The target was a Cyanovirin-N domain-containing protein from leotiomyceta.

Target sequence: MHLSTILTALTLASSVSAGFANSCSNCRLIINKAVAGYMVCDCKRTDGSTNTNADIHLGRCFGNNNGDLVPQLDGNFVHSCTVDALSPAAEHAWFLSVGCPRNDGSRHSYAVNLNAVGDISNNNGNLQCYGVN

Starting minibinder sequence: MEIKAENIELFNEHEAEDYTQFLLLFEGVAVFVELDKDGELEEAQAYTLAGEPAYSDENIKRIAKTFLEAYRAQ

Predicted complex (target, then binder):
Amino acid sequence: MHLSTILTALTLASSVSAGFANSCSNCRLIINKAVAGYMVCDCKRTDGSTNTNADIHLGRCFGNNNGDLVPQLDGNFVHSCTVDALSPAAEHAWFLSVGCPRNDGSRHSYAVNLNAVGDISNNNGNLQCYGVN
Amino acid sequence: MEIKAENIELFNEHEAEDYTQFLLLFEGVAVFVELDKDGELEEAQAYTLAGEPAYSDENIKRIAKTFLEAYRAQ
């Protein structure tokens, strides 16, 4: 039985230069009641042009583990968590604010820098995590 | 730790029905603050940009309270 990937999330801190924010900008959430967890950015292609509609459903990248947002392919955290805000707090930083229920029903709210966690990258103008969109 | 409100930058304020959230920056560290519907501090957490926890819980709360005092005085 495999243990949680929580420890591997800490090792992603050393890959700041490889994250999507080095080549993507103007990131924003699609905010409407029918759609939660879609992020859209302007992402550079390898030919120097820009895809101004690079999108990803963050539910492909994260799950909810007892109130903690964890990297997990198709973890679908949006089924249980609120997706509250996306903030550009610093150069190459995009903080996603969430509220996730713990197993005991209490709410854990916090923010995570998407450029530091979740294996999100820009592949020739297309956002992906774990090789998927 | 010396905490002055002038060194705490507000990057986002988000008001929901039952809570209000702030994303702050203090000395290169992101500080997340949540107030409940009565305006009382519900959560305060701090992370480096690389995603590592920063500061003690006591100092995180001091940063949040210093910010809130200045914010409410406006």
């Amino acid at each position: 039985m495999h243990l949680s990937t929580i420890l591997t999330a800490l090792t992603l801190a050393s890959s700041v230069s490889a994250g999507f924010a080095n080549s993507c900008s103007n990131c924003r959430l699609i905010i409407n009641k029918a759609v939660a967890g879609y992020m859209v950015c302007d992402c550079k292609r390898t030919d120097g042009s820009t895809n101004t509609n690079a999108d990803i459903h963050l539910g492909r990248c994260f799950g909810n583990n007892n109130g903690d947002l964890v990297p997990q392919l198709d973890g679908n955290f949006v089924h249980s968590c609120t997706v509250d805000a996306l903030s550009p707090a610093a150069e190459h930083a995009w903080f996603l604010s969430v509220g996730c229920p713990r197993n005991d029903g209490s709410r854990h709210s916090y923010a995570v820098n998407l450029n530091a966690v979740g294996d999100i990258s820009n592949n020739n103008g297309n956002l992906q995590c774990y090789g998927v969109n | 730790m010396e905490i002055k409100a002038e060194n705490i930058e507000l990057f986002n304020e988000h008001e929901a029905e039952d809570y209000t959230q702030f994303l702050l920056l203090f000395e290169g560290v992101a500080v997340f603050v949540e107030l409940d519907k009565d305006g009382e501090l519900e959560e305060a957490q701090a992370y480096t940009l690389a995603g590592e926890p920063a500061y003690s819980d006591e100092n995180i709360k001091r940063i949040a309270k210093t910010f809130l005092e200045a914010y409410r005085a406006q």

Nothing here was measured; every structure and every outcome is a prediction.

The first trial was L49A. The binder's Leu49, in a loop, lay against the target's Ala90 and Phe95, and its backbone hydrogen-bonded to Asn113. Predicted affinity was much lower, so the starting design remained the running best. Alanine kept the backbone bond but lost the nonpolar contacts, which probably mattered more than a new hydrogen bond from binder Asn12 to target Ser87.

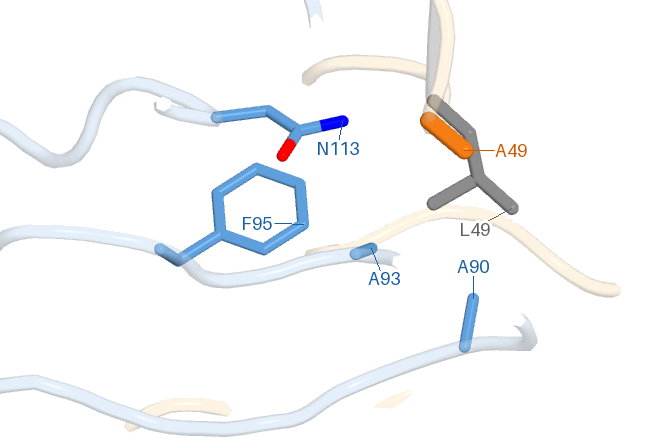
L49A, with the old side chain in gray, the new one in orange, and target Ala90, Ala93, Phe95 and Asn113 in blue. The close-ups each come from a single predicted structure, whose polar contacts are dashed; the text follows the consensus of the predictions, so the two can differ.

Next came F11L/A64V. In the binder's first strand, Phe11 rested on target Pro88 and Ala89, while Ala64, in its helix, had no steady target contact. The pair gave higher predicted affinity and was carried forward. Leu11 touched only Ala89, and Val64 still had no steady partner. Binder Asn12 gained a hydrogen bond to target Ser87, and binder Leu49 left Ala90. These contacts do not explain the gain, and neither swap can be credited alone.

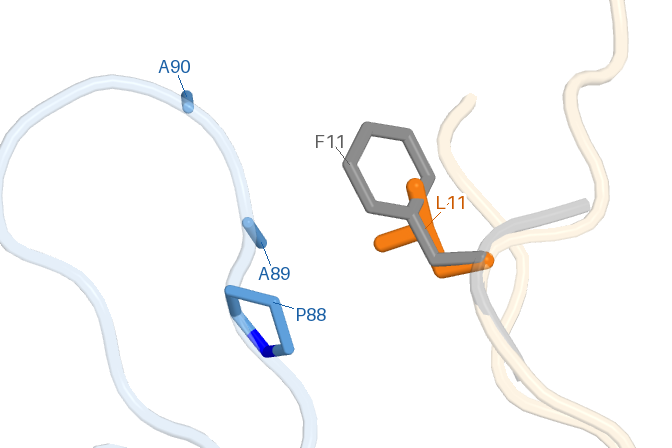
F11L beside target Pro88, Ala89 and Ala90.

Trial 3, N12W, replaced the first-strand asparagine that now hydrogen-bonded to target Ser87. Predicted affinity fell far below that of the running best, and the swap was dropped. The binder could not be placed reliably, leaving no new contacts to read. A large indole ring may simply have been too bulky for this spot.

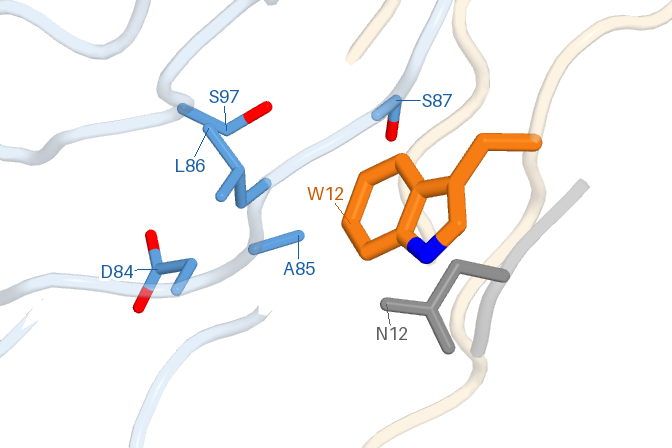
N12W with target Asp84, Ala85, Leu86, Ser87 and Ser97.

In the binder's fourth strand, Y47Q changed a tyrosine that only grazed target Tyr110 and Ala111. Predicted affinity was higher, and this design became the running best. Gln47 lay against target Phe95 and hydrogen-bonded to the backbone of Ala111. A flexible side chain ending in an amide could probably reach a backbone group that the rigid ring could not.

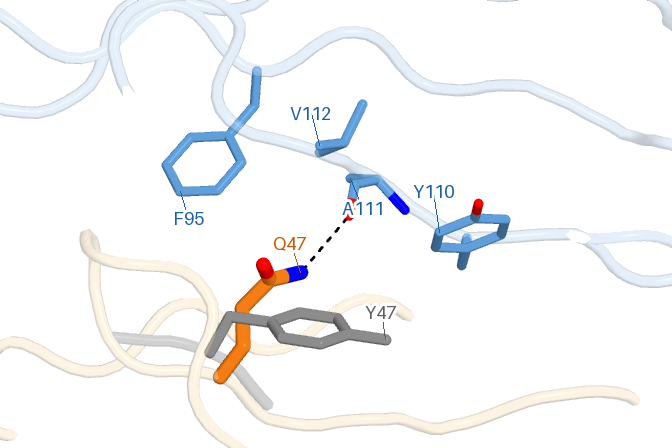
Y47Q among target Phe95, Tyr110, Ala111 and Val112.

Trial 5 combined N12W/L49S. Binder Asn12 touched and hydrogen-bonded to target Ser87, while binder Leu49 leaned on Phe95 and made its backbone bond to Asn113. The result was a far lower predicted affinity, and neither swap was kept. No dependable binding arrangement emerged. Serine would offer the target's Phe95 little nonpolar surface, but N12W had already been damaging alone, so the cost of L49S remained unknown.

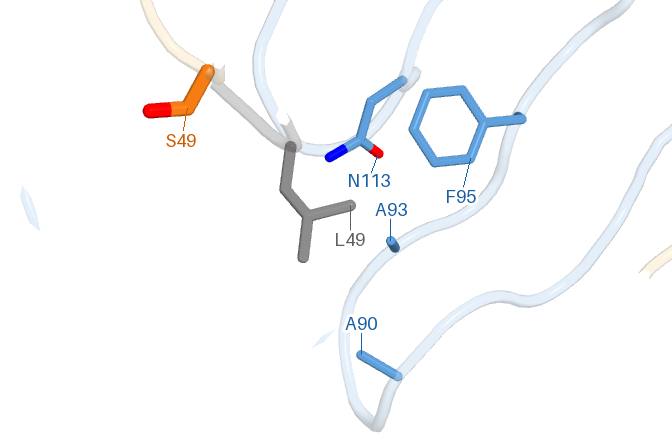
L49S, overlaid on the earlier design's pose, with target Ala90, Ala93, Phe95 and Asn113.

L23V/E34K altered the binder's second and third strands. Leu23 had contacted target Phe95, and Glu34 had formed a salt bridge with target Arg107 and a hydrogen bond with Ser109. Predicted affinity dropped steeply, leaving the running best unchanged. Where this variant sat was uncertain. Lysine would bring a positive charge toward Arg107, and the shorter valine might fall short of Phe95; either or both could have been responsible.

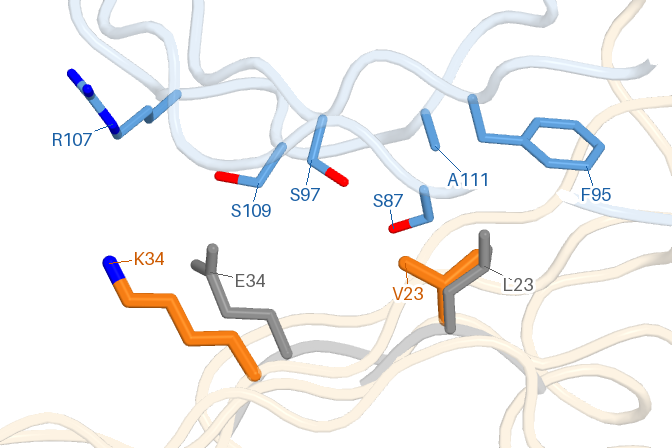
L23V/E34K with target Ser87, Phe95, Ser97, Arg107, Ser109 and Ala111.

Trial 7 was H14Y/Y19F. Binder His14, in the first strand, touched target Asp84 and Ala85 and hydrogen-bonded to the Asp84 backbone. Binder Tyr19, in the second, touched and hydrogen-bonded to target Asp84 and Arg107. With much lower predicted affinity, the pair was set aside. The binder had moved: Tyr14 now lay against target His57, Arg60 and Asp74 and hydrogen-bonded to Asp74 and Asn76, while Phe19 met target His79. Disrupting the polar network around Asp84 plausibly removed an anchor for the original placement.

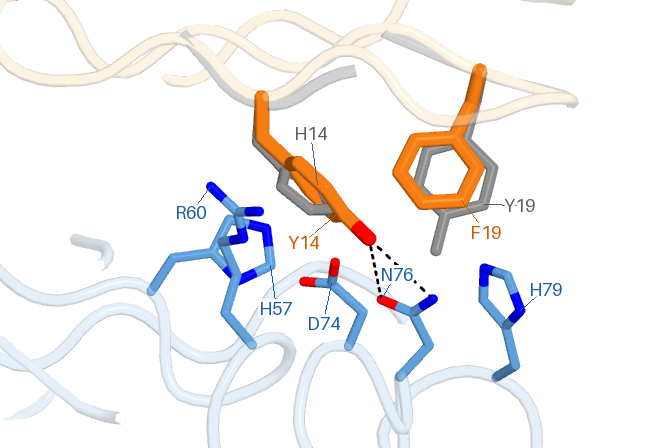
H14Y/Y19F, with the old binder overlaid on the new pose, near target His57, Arg60, Asp74, Asn76 and His79.

F32Y added a hydroxyl to the binder's Phe32, a third-strand residue lying across target Ser109, Tyr110 and Ala111. Predicted affinity was far lower, and phenylalanine stayed. The modelled complex was too uncertain to interpret. One possibility is that the site had neither room nor a hydrogen-bond partner for the hydroxyl, a group that is costly to bury unpaired.

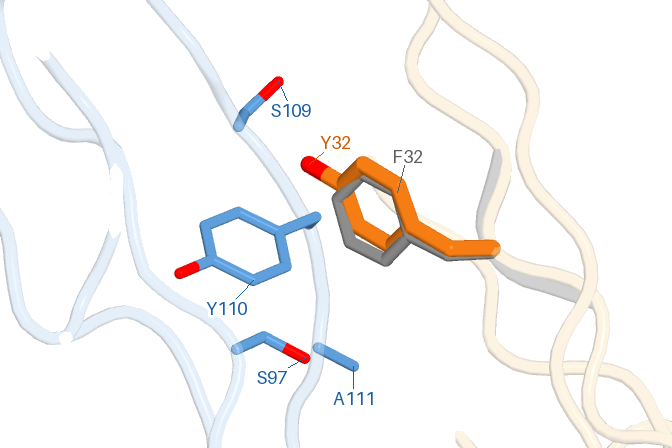
F32Y, overlaid on the earlier design's pose, with target Ser97, Ser109, Tyr110 and Ala111.

Trial 9, Y19W, returned to the binder tyrosine that touched and hydrogen-bonded to target Asp84 and Arg107. This swap lowered predicted affinity and was not kept. Trp19 still rested against Arg107, but the hydrogen bonds and the Asp84 contact were gone. An aromatic ring apparently did only part of the job, with tyrosine's hydroxyl likely supplying the rest.

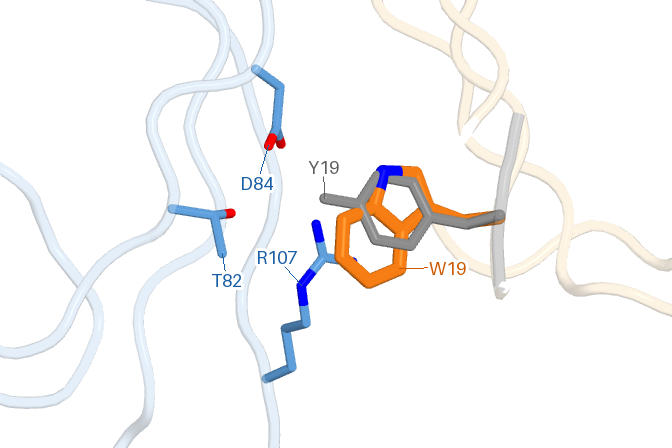
Y19W beside target Thr82, Asp84 and Arg107.

N12T/E34Y followed. Binder Asn12 had touched and hydrogen-bonded to target Ser87, and binder Glu34 had paired with Arg107 and hydrogen-bonded to Ser109. The running best held, as the variant's predicted affinity was much lower. No trustworthy placement was found. Losing the negative charge opposite the target's arginine is a reasonable explanation, although the threonine may also have contributed.

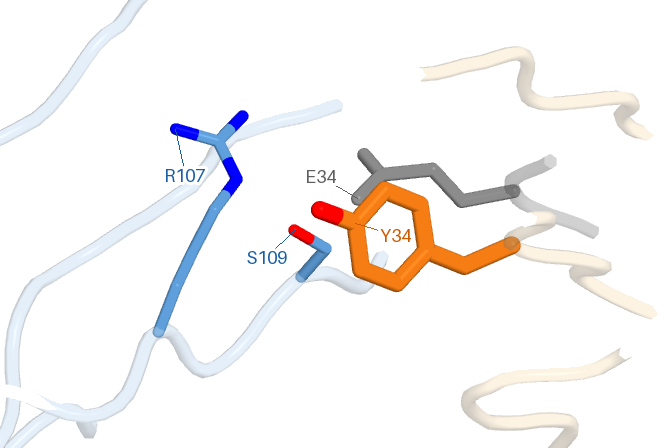
E34Y with target Arg107 and Ser109.

In trial 11, A30V enlarged a third-strand alanine of the binder that touched target Phe95. Predicted affinity rose, and the swap joined the running best. Val30 also touched Phe95, and its extra methyl groups probably filled the space beside the ring more fully. Elsewhere, binder Gln45 gained contact with target Tyr110, while binder Asn12 lost its hydrogen bond to Ser87, suggesting that this bond was dispensable.

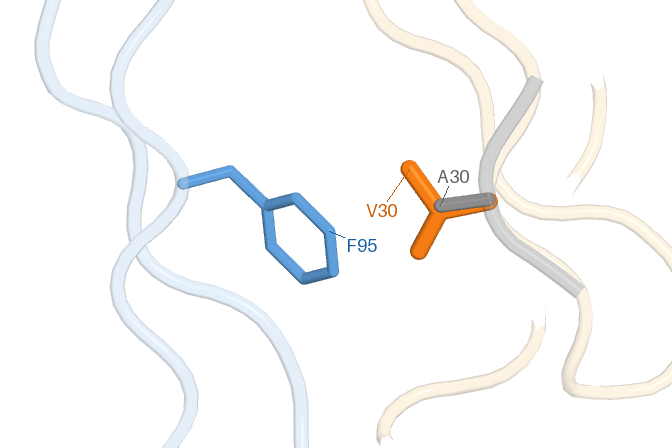
A30V beside target Phe95.

L23R put arginine in place of the binder leucine that lay against target Phe95 from the second strand. Far lower predicted affinity ruled it out. The binder's position could not be established, but a long, charged side chain was probably hard to accommodate in a nonpolar contact, where it would have to shed water.

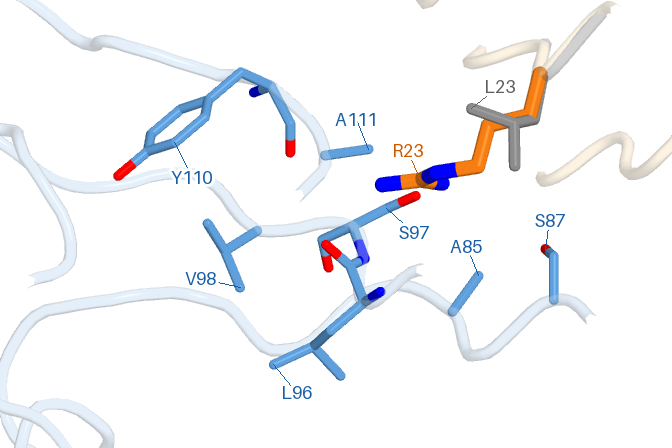
L23R, overlaid on the earlier design's pose, with target Ala85, Ser87, Leu96, Ser97, Val98, Tyr110 and Ala111.

Trial 13 was F32V, at the binder ring that spanned target Ser109, Tyr110 and Ala111. Predicted affinity came out much lower, and the swap was discarded. Val32 touched the same residues, and binder Gln21 gained contact with target Ser109 and hydrogen bonds to it and to the Val98 backbone. Binder Gln47, however, lost contact with Phe95. Valine likely covered the surface less fully than phenylalanine: having the same neighbours need not mean fitting them equally well.

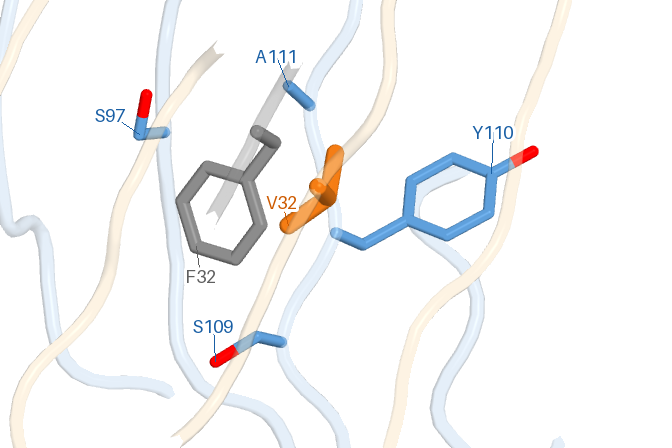
F32V with target Ser97, Ser109, Tyr110 and Ala111.

E43I changed a glutamate in the binder's fourth strand that only brushed target Arg102, Arg107, His108 and Ser109. There was a large fall in predicted affinity, so glutamate remained. Ile43 lay against Ser109, but the binder shifted, and its Gln45 lost both a hydrogen bond to the Ser109 backbone and contact with target Tyr110. Glutamate may have helped by attracting the nearby arginines, since charges interact without close packing.

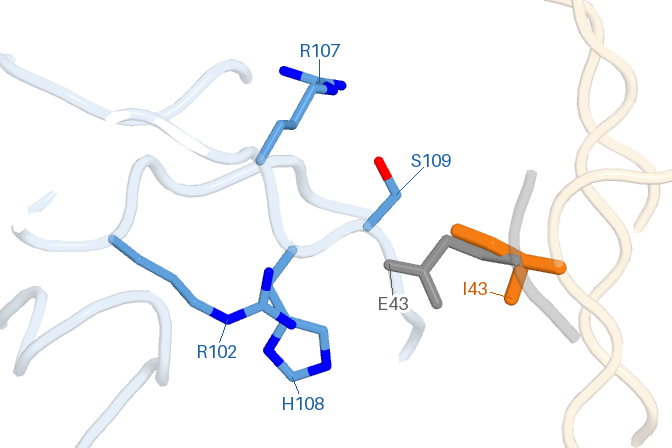
E43I among target Arg102, Arg107, His108 and Ser109.

Trial 15 paired H14Q/A50S. Binder His14 touched target Asp84 and hydrogen-bonded to its backbone, while the binder's loop residue Ala50 scarcely reached target Ala116. Predicted affinity was far lower, and both swaps were left behind. Gln14 only skimmed Asp84, without the hydrogen bond, and Ser50 remained marginal. The contacts point toward the loss of histidine as the cause, though neither swap was tried alone.

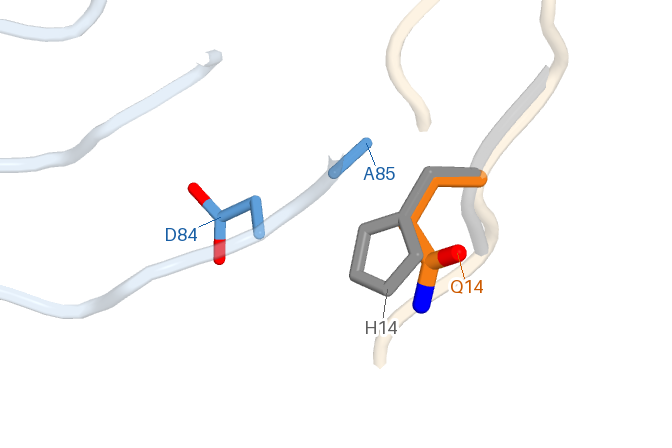
H14Q beside target Asp84 and Ala85.

A50E then placed a charge at that same loop position, where alanine had been just within reach of target Ala116. Predicted affinity was essentially unchanged, and the running best kept alanine. Glu50 made equally little contact, and the bond from binder Asn12 to target Ser87 reappeared. At the rim of the interface, the carboxylate could presumably stay in water.

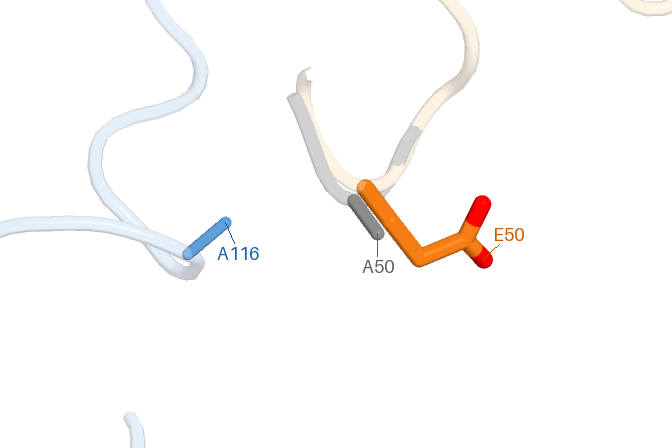
A50E near target Ala116.

Trial 17 was Y19E/E34R. Binder Tyr19 touched target Asp84 and Arg107 and hydrogen-bonded to them and to Thr82; binder Glu34 paired with Arg107 and bonded to Ser109. Together the swaps sharply lowered predicted affinity and were rejected. Glu19 formed a salt bridge with Arg107 but sat near the negative Asp84. Arg34 hydrogen-bonded to Ser109 and the Arg107 backbone but brought its positive charge close to that arginine. Binder Glu43 gained a salt bridge to target Arg102 and hydrogen bonds to His108 and the Ser109 backbone, while binder Gln45 left Tyr110. Repulsion between like charges, along with the missing ring, probably outweighed the new bonds.

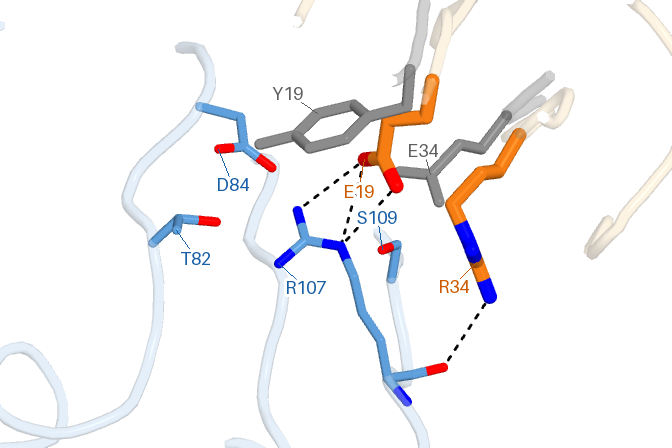
Y19E/E34R with target Thr82, Asp84, Arg107 and Ser109.

L23S exchanged the binder's Leu23, still resting on target Phe95, for a small polar residue. Predicted affinity was much lower, and leucine was retained. Ser23 no longer reached Phe95 and had only glancing contact with target Ser87 and Ser97. Taken with the arginine and valine variants, this suggested that the position needed both leucine's length and its nonpolar character.

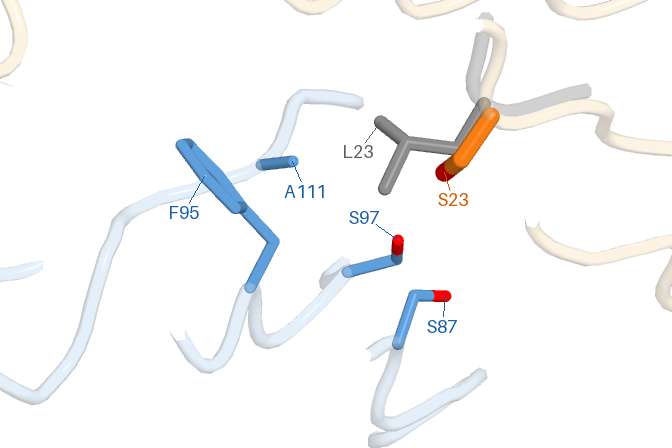
L23S with target Ser87, Phe95, Ser97 and Ala111.

Trial 19, V30L, lengthened the binder side chain that met target Phe95 from the third strand. It left predicted affinity far lower, so valine stayed. The variant had no reliable placement on the target. Since valine had improved on alanine, the space beside Phe95 seemed to accept modest growth but not leucine's longer, differently branched shape.

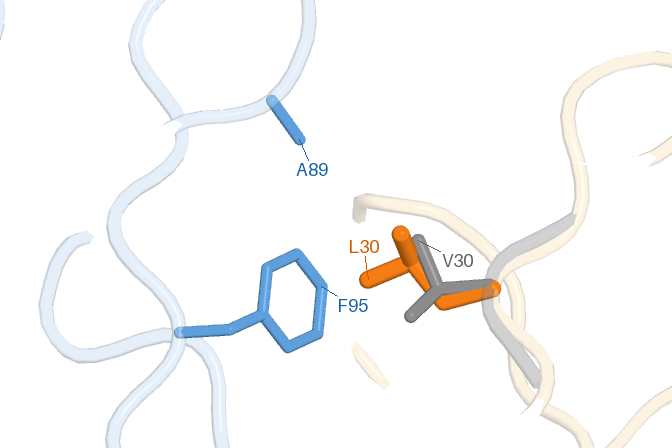
V30L, overlaid on the earlier design's pose, with target Ala89 and Phe95.

The overall best design was the one from trial 11, carrying F11L/A30V/Y47Q/A64V. Its predicted affinity was far higher than that of the starting design, and its interface was modelled with confidence.

Final sequence: MEIKAENIELLNEHEAEDYTQFLLLFEGVVVFVELDKDGELEEAQAQTLAGEPAYSDENIKRIVKTFLEAYRAQ

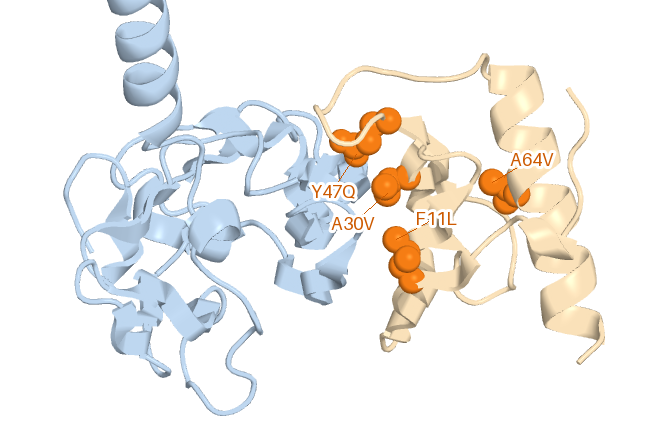
The whole final complex, with the target in pale blue, the binder in pale orange, and side chains that differ from the start as orange spheres.

The predictions favored a binder that surrounded the target's Phe95 with closely fitted side chains: leucine at binder positions 23 and 49, valine at 30, and a glutamine at 47 that also hydrogen-bonded to the target's Ala111 backbone. They preferred phenylalanine at binder position 32, across target Ser109 to Ala111, to either tyrosine or valine. Binder Leu11 lay against target Ala89, though its own contribution was never isolated.

On the polar side, the predictions favored binder His14 and Tyr19 hydrogen-bonding around target Asp84, with binder Glu34 and Glu43 supplying negative charge near target Arg107 and Arg102. Binder Gln21 and Gln45 added hydrogen bonds to target Asp84 and the Ser109 backbone, respectively, but were never varied. Binder position 50, at the rim, tolerated a negative charge. The changes to avoid in the binder, by these predictions, were tryptophan at 12, a side chain as long as leucine at 30, smaller residues at 23, 32 or 49, polar or charged groups at 23, loss of the hydrogen bonds to target Asp84, and like charges beside the target's Asp84 or Arg107.